The target is a DUF218 domain-containing protein from Jannaschia: MIAQSPTALVLGAAVRPDGTASPTLRLRVGHAVDLFDDGRVGRICLTGGQGAHGAPEAHVARDLALSRGVSIEALLVEDRSTTTVENLIFAHRLVIGPVILVSNRWHLPRARLIAGIIGMAATVSGPRGALSLRKTMAAILREVAATPLSVVCALRWARHNGR

The starting binder is a nanobody: QVQLVESGGGLVQAGGSLRLSCAASGRTSRITTWGWFRQAPGKEREFVAVVAVSSGITDYAHSVKGRFTISRDNAKNTVYLQMNSLKPEDTAVYYCAVILRRRRRYSNWYWGQGTQVTVSS

Folding the sequences together gives this model.
Amino acid sequence: MIAQSPTALVLGAAVRPDGTASPTLRLRVGHAVDLFDDGRVGRICLTGGQGAHGAPEAHVARDLALSRGVSIEALLVEDRSTTTVENLIFAHRLVIGPVILVSNRWHLPRARLIAGIIGMAATVSGPRGALSLRKTMAAILREVAATPLSVVCALRWARHNGR
Amino acid sequence: QVQLVESGGGLVQAGGSLRLSCAASGRTSRITTWGWFRQAPGKEREFVAVVAVSSGITDYAHSVKGRFTISRDNAKNTVYLQMNSLKPEDTAVYYCAVILRRRRRYSNWYWGQGTQVTVSS
Repeated sequence: MIAQSPTALVLGAAVRPDGTASPTLRLRVGHAVDLFDDGRVGRICLTGGQGAHGAPEAHVARDLALSRGVSIEALLVEDRSTTTVENLIFAHRLVIGPVILVSNRWHLPRARLIAGIIGMAATVSGPRGALSLRKTMAAILREVAATPLSVVCALRWARHNGR
Repeated sequence: QVQLVESGGGLVQAGGSLRLSCAASGRTSRITTWGWFRQAPGKEREFVAVVAVSSGITDYAHSVKGRFTISRDNAKNTVYLQMNSLKPEDTAVYYCAVILRRRRRYSNWYWGQGTQVTVSS
């Protein structure tokens, strides 16, 4: 039996006005690199397209991973997506085998739900948060608000692609 | 185990070109990846260019793509960075770096001492 190593799929996050990764993006990429260094994943897929600033999120994330010593052959880049649903759909086309979704822990429930709807075999992993209680509560409220639209978008995609 | 010596830095006017070299000595057969990074004053070290030894795959930071070219000479255990159309924003200490083959995985860059590149306007 040949088992495939999982791919760490890093969900996109903001690039700052100066073109550097936001603290959120740094945290997500750092966690994926830790999984890679620990042998938990064999590849890392960086996701996220052009935002308001700088290069696409996936490119900034890729540069961080390269800086941490991840081999270029272990990196996949999905640079067209603009939503969490698109992060997963577009990356799904690039990855083979099981996926570990990497994001902040407060984001993972929605990401896992989307993955289930689109038929992606995924587990989740995220670093411990460092946000204050107020910022964590705000993030949770945003996730609750975003989930219905994500579900609708993911279901529409699944129906069109022969689910 | 591996010593890296960068050369070719210097002062150049905007729009000019420089070619950096990095010679490796020691256990060079273990090198799997060559890279160039740079660090401007007050900023974090950033990725510039990379080339994988066995596949030949190269890649570049968005800010230098189209202007910089990484290449290597296997016989001399040397990597080069051709830098064209230089801008003042390219002013930095440039570091050569390598990843060495390990039993389990690639995980760490081993760094040279760096060479200064200054681009005047």

Numbering is sequential along each chain, with no antibody scheme applied. The site on the target spans helical residues, including F36, D37, R62, L66, I72 and E73, and neighboring loop residues such as V41 and G69. The nanobody meets it with CDR2, CDR3 and part of its framework. All structures and binding effects here, however plausible, are computed rather than measured. Each variant is compared with the template, the best design up to that point.

## D59S and W109S

The binder's D59, in CDR2, forms a salt bridge with target R62 and lies against I72. Its W109, in CDR3, hydrogen-bonds to the target's L66 backbone and covers G69. Changing both to serine gives a far worse predicted binder, and the template stays. The variant has no reliable docked position. Serine has neither the charge nor the ring, so either loss could be responsible.

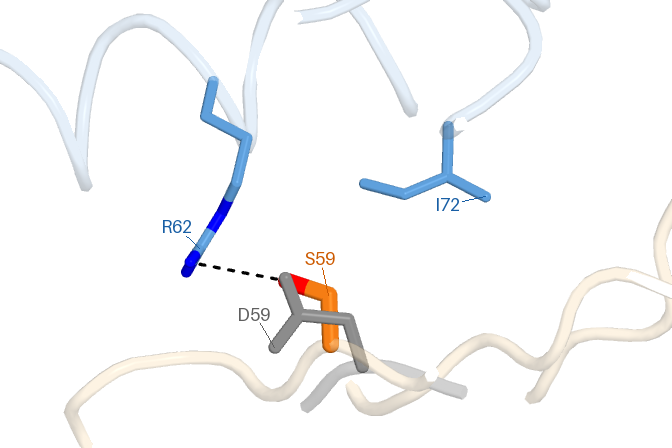
D59S beside target R62 and I72, with the old side chain gray, the new one orange and target residues blue. Throughout, dashed lines are the polar contacts of just the one model drawn; the text goes by what most predictions agree on, which may be fewer bonds.

## V50F and T58L

Both CDR2 residues only graze target I72. Checked in silico, the pair looks like a major downgrade and is dropped. No convincing complex emerges. The larger side chains may crowd the interface or disturb CDR2, but their effects cannot be separated.

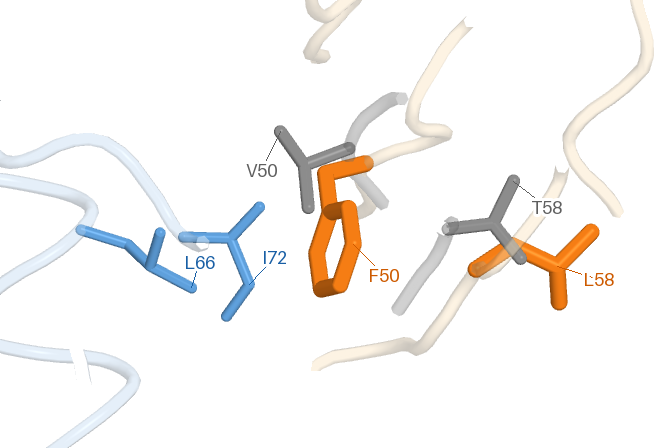
V50F and T58L with target L66 and I72.

## R105Q and Y106R

In CDR3, R105 rests against target D37 and hydrogen-bonds to its backbone, while Y106 just brushes it. The variant's predicted grip is tighter, and it becomes the template. Q105 lies against target F36 and hydrogen-bonds to the backbone of F36 and V41, whereas R106 only skims F36 and D37. An amide suits exposed backbone, which may explain the gain, though the credit belongs to the pair.

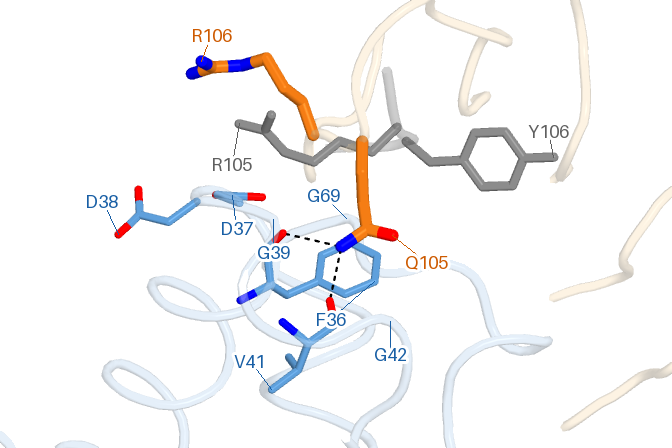
R105Q and Y106R near target F36, D37 and V41.

## N108P

N108, in CDR3, makes glancing contact with target R68 and G69. Against the template, the proline variant is predicted to bind tighter and is carried forward. P108 has no lasting contact itself, but binder R106 now leans on target F36, forms a salt bridge with D37 and hydrogen-bonds to the R68 backbone. Some packing by binder V50, D59 and W109 is lost. Proline restricts the backbone and probably favors a loop shape that presents R106 well.

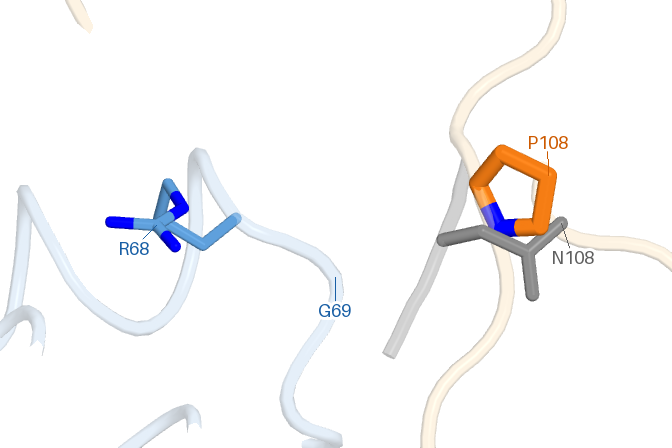
N108P with target R68 and G69.

## R106H and W109I

Besides those polar bonds, binder R106 touches target F36, D37 and R68 through V70, its charge close to that of R68. W109 sits against target S67 and hydrogen-bonds to the L66 and S67 backbone. This pair makes a much worse binder in the model and is discarded. No dependable pose is found. Histidine is shorter than arginine and mostly neutral, and isoleucine has no side-chain donor, so both could contribute.

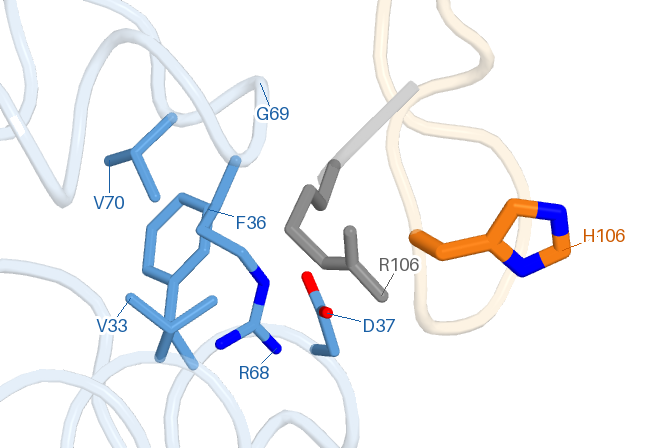
R106H among target F36, D37, R68 and G69.

## S55H and S107T

S55, in CDR2, hydrogen-bonds to target E73; S107, in CDR3, lightly touches R68 and G69. In silico this looks like a large step down, so the template stands. H55 holds no stable contact, and T107 only grazes G69. The lost bond to E73 is the likelier cause, although this variant alone cannot establish that.

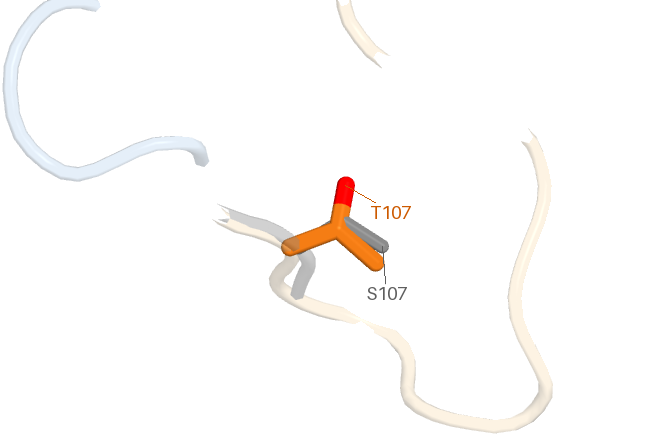
S107T, with no target residue close enough to be drawn.

## R106P

Binder R106 bridges target D37 and the R68 backbone. With proline there, the modelled grip is far looser, and the arginine stays. P106 touches only D37. Binder Q105 also loses its bond to F36, and W109 its packing against S67, though D59 gains contact with R62. Proline can make neither of arginine's polar bonds, and the disruption seems to spread along CDR3.

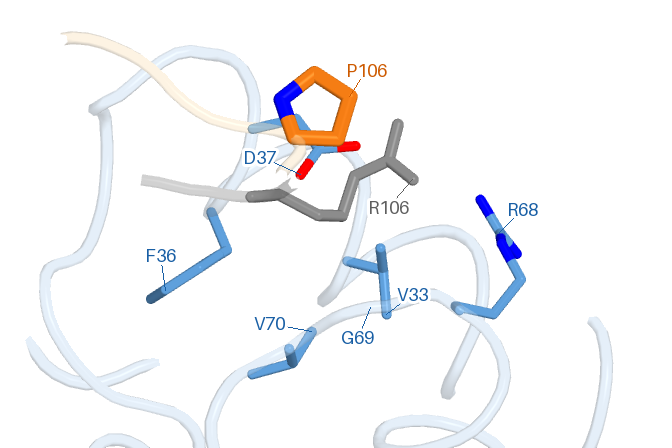
R106P with target F36, D37, R68 and G69.

## A52R

A52, in CDR2, sits at the edge of contact with target I72 and E73. The arginine variant is predicted to bind much more weakly than the template and is set aside. R52 does form a salt bridge with E73, but binder I57, I99 and W109 lose their packing against I72, G69 and S67, respectively. The long side chain probably wins its ion pair by unseating the surrounding interface.

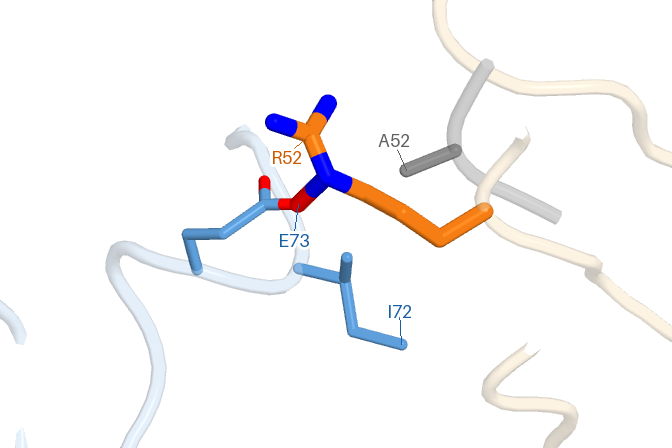
A52R beside target I72 and E73.

## I57E and Q105R

I57, in CDR2, lies against target I72, and Q105 hydrogen-bonds to the target's F36 and V41 backbone. Together the mutations give a worse predicted binder and are not kept. E57 still touches I72 but brings negative charge near E73. R105 contacts F36 and G39 and keeps the V41 bond, but not the one to F36. Repulsion, the missing bond or both could explain the decline.

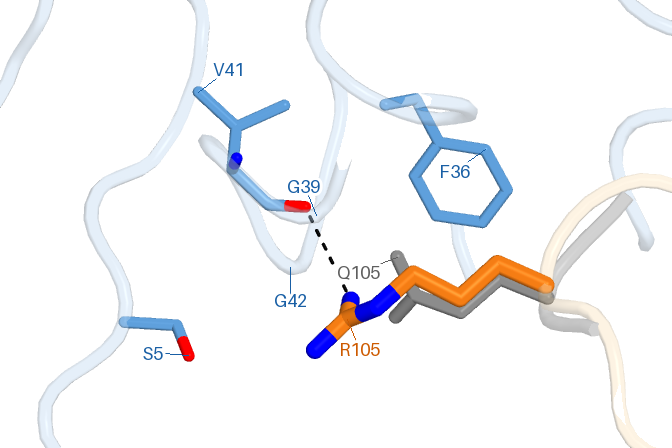
Q105R near target F36, G39 and V41.

## I57K

Here lysine alone replaces the isoleucine against target I72. Computationally it looks like a wash, and I57 remains. K57 keeps that contact, presumably through its aliphatic stem, and binder D59 adds packing against R62. No salt bridge forms with nearby E73, so the positive charge seems to earn nothing.

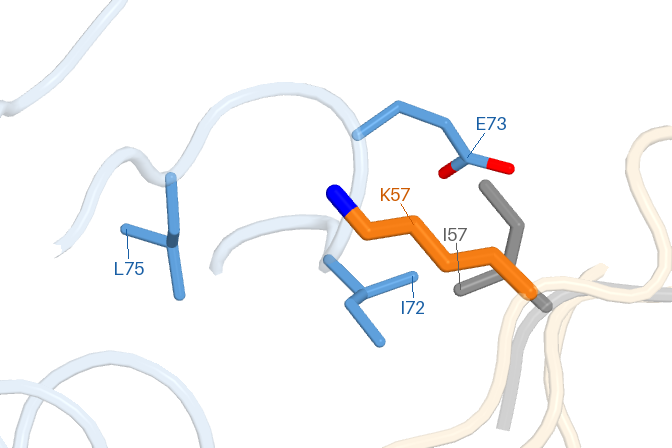
I57K with target I72, E73 and L75.

## D59N and W109H

Binder D59 pairs with target R62 and touches I72, while W109 engages L66 and S67. The variant's predicted hold is far looser, and the template is unchanged. It has no trustworthy binding pose. Asparagine keeps the shape but loses the charge, and histidine keeps a ring NH but loses size and reach. At least one of these features apparently matters.

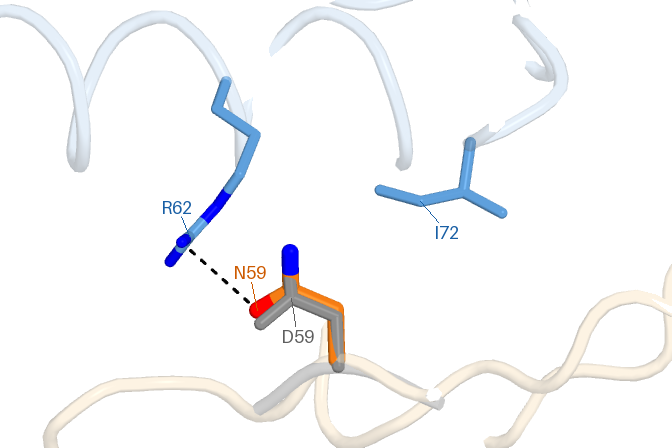
D59N beside target R62 and I72.

## I99Q

I99, in CDR3, rests on target G69. Compared with the template, the glutamine variant is expected to bind tighter, and it takes over. Q99 hydrogen-bonds to the G69 backbone, and binder V50 settles against I72. Glycine leaves its backbone accessible, so a polar partner plausibly suits it better than a hydrocarbon does.

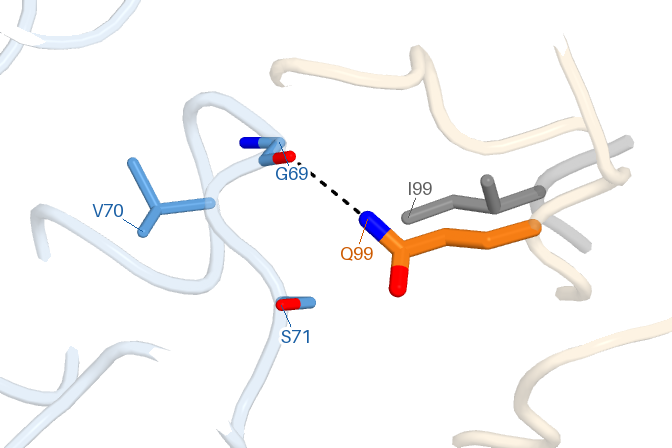
I99Q with target G69, V70 and S71.

## R106P with Q99 present

In this template, binder R106 still bonds to target D37 and the R68 backbone. Proline gives a worse predicted binder, by a smaller margin than before, and is rejected. P106 touches F36, D37, G69 and V70 but makes neither polar bond. Packing alone seems unable to replace them.

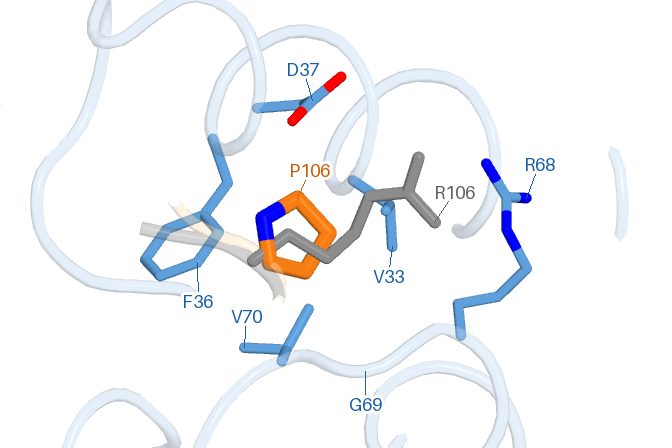
R106P among target F36, D37, G69 and V70.

## S107T

Binder S107 now shares a backbone-to-backbone hydrogen bond with target G69. In silico, threonine looks about even, and serine stays. T107 retains the bond, as one might expect of a main-chain interaction. Binder V50 and W109 gain contact with L66, and R104 bonds to the D37 backbone, without evident benefit. This tolerance points toward S55H as the earlier pair's problem, although the template has since changed.

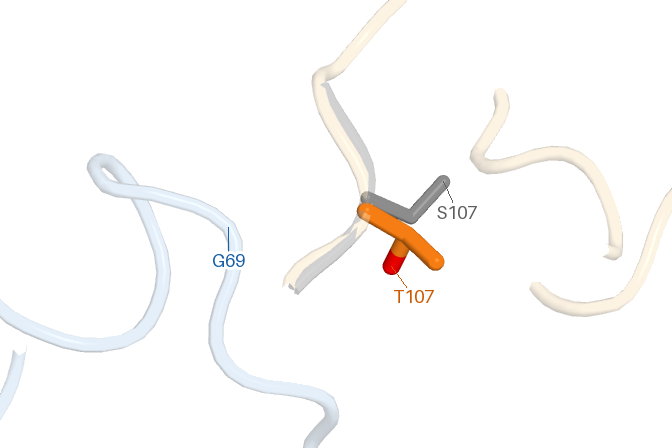
S107T beside target G69.

## I57V

Valine trims one carbon from the binder side chain touching target I72. The modelled grip is essentially no tighter or looser, so I57 is retained. V57 still reaches I72, suggesting that modest hydrocarbon contact is enough here.

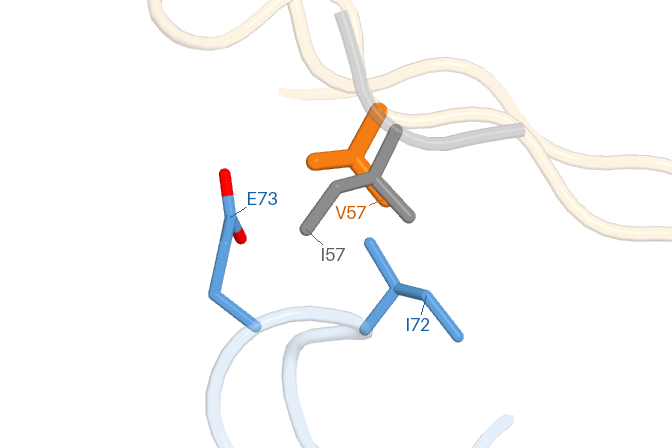
I57V with target I72 and E73.

## V50A and D59Y

Binder V50 lies against target I72, and D59 holds the salt bridge with R62. This variant is predicted to bind more weakly than the template and is not adopted. A50 scarcely reaches I72. Y59 spreads over R62, L66 and I72, and binder A52 also meets I72. The added packing apparently fails to offset the lost salt bridge, the smaller residue at 50, or both.

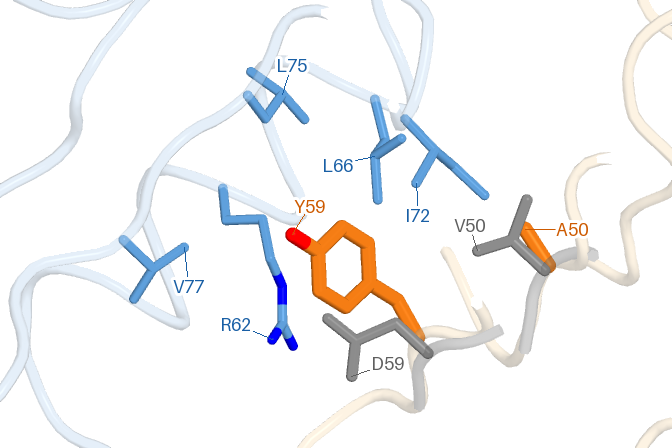
V50A and D59Y with target R62, L66 and I72.

## What the target wants

The best design carries I99Q, R105Q, Y106R and N108P, and is predicted to bind far better than the start: QVQLVESGGGLVQAGGSLRLSCAASGRTSRITTWGWFRQAPGKEREFVAVVAVSSGITDYAHSVKGRFTISRDNAKNTVYLQMNSLKPEDTAVYYCAVQLRRRRQRSPWYWGQGTQVTVSS

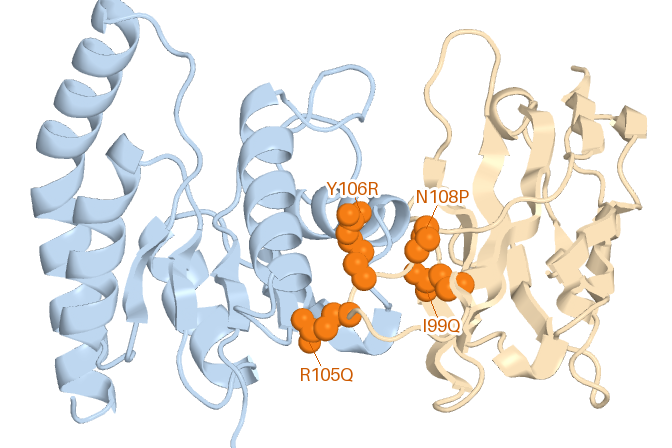
The final complex, with the target pale blue, the binder pale orange and side chains that differ from the start as orange spheres.

The predictions favor a CDR3 that hydrogen-bonds to the target's exposed backbone: Q99 to G69, Q105 to F36 and V41, and W109 to L66. They also favor arginine at binder position 106, reaching target D37 and the R68 backbone, with proline at 108 apparently positioning it. Serine or threonine serves at 107.

In CDR2, the models favor an acid at 59 for target R62, a small hydrogen-bonding residue at 55 for E73, and valine at 50 against I72. These preferences, like those for Q105 and W109, rest on paired mutations. Position 57 accepts isoleucine, valine or lysine. The framework contacts, never varied, include binder F37 on target S67, F47 on D63 and L66, and E44 paired with R26.

The predictions argue against proline at 106 and arginine at 52 and, less directly, against an acid at 57 or a smaller residue at 109. A new salt bridge or extra packing seems to be a poor trade when it costs established contacts.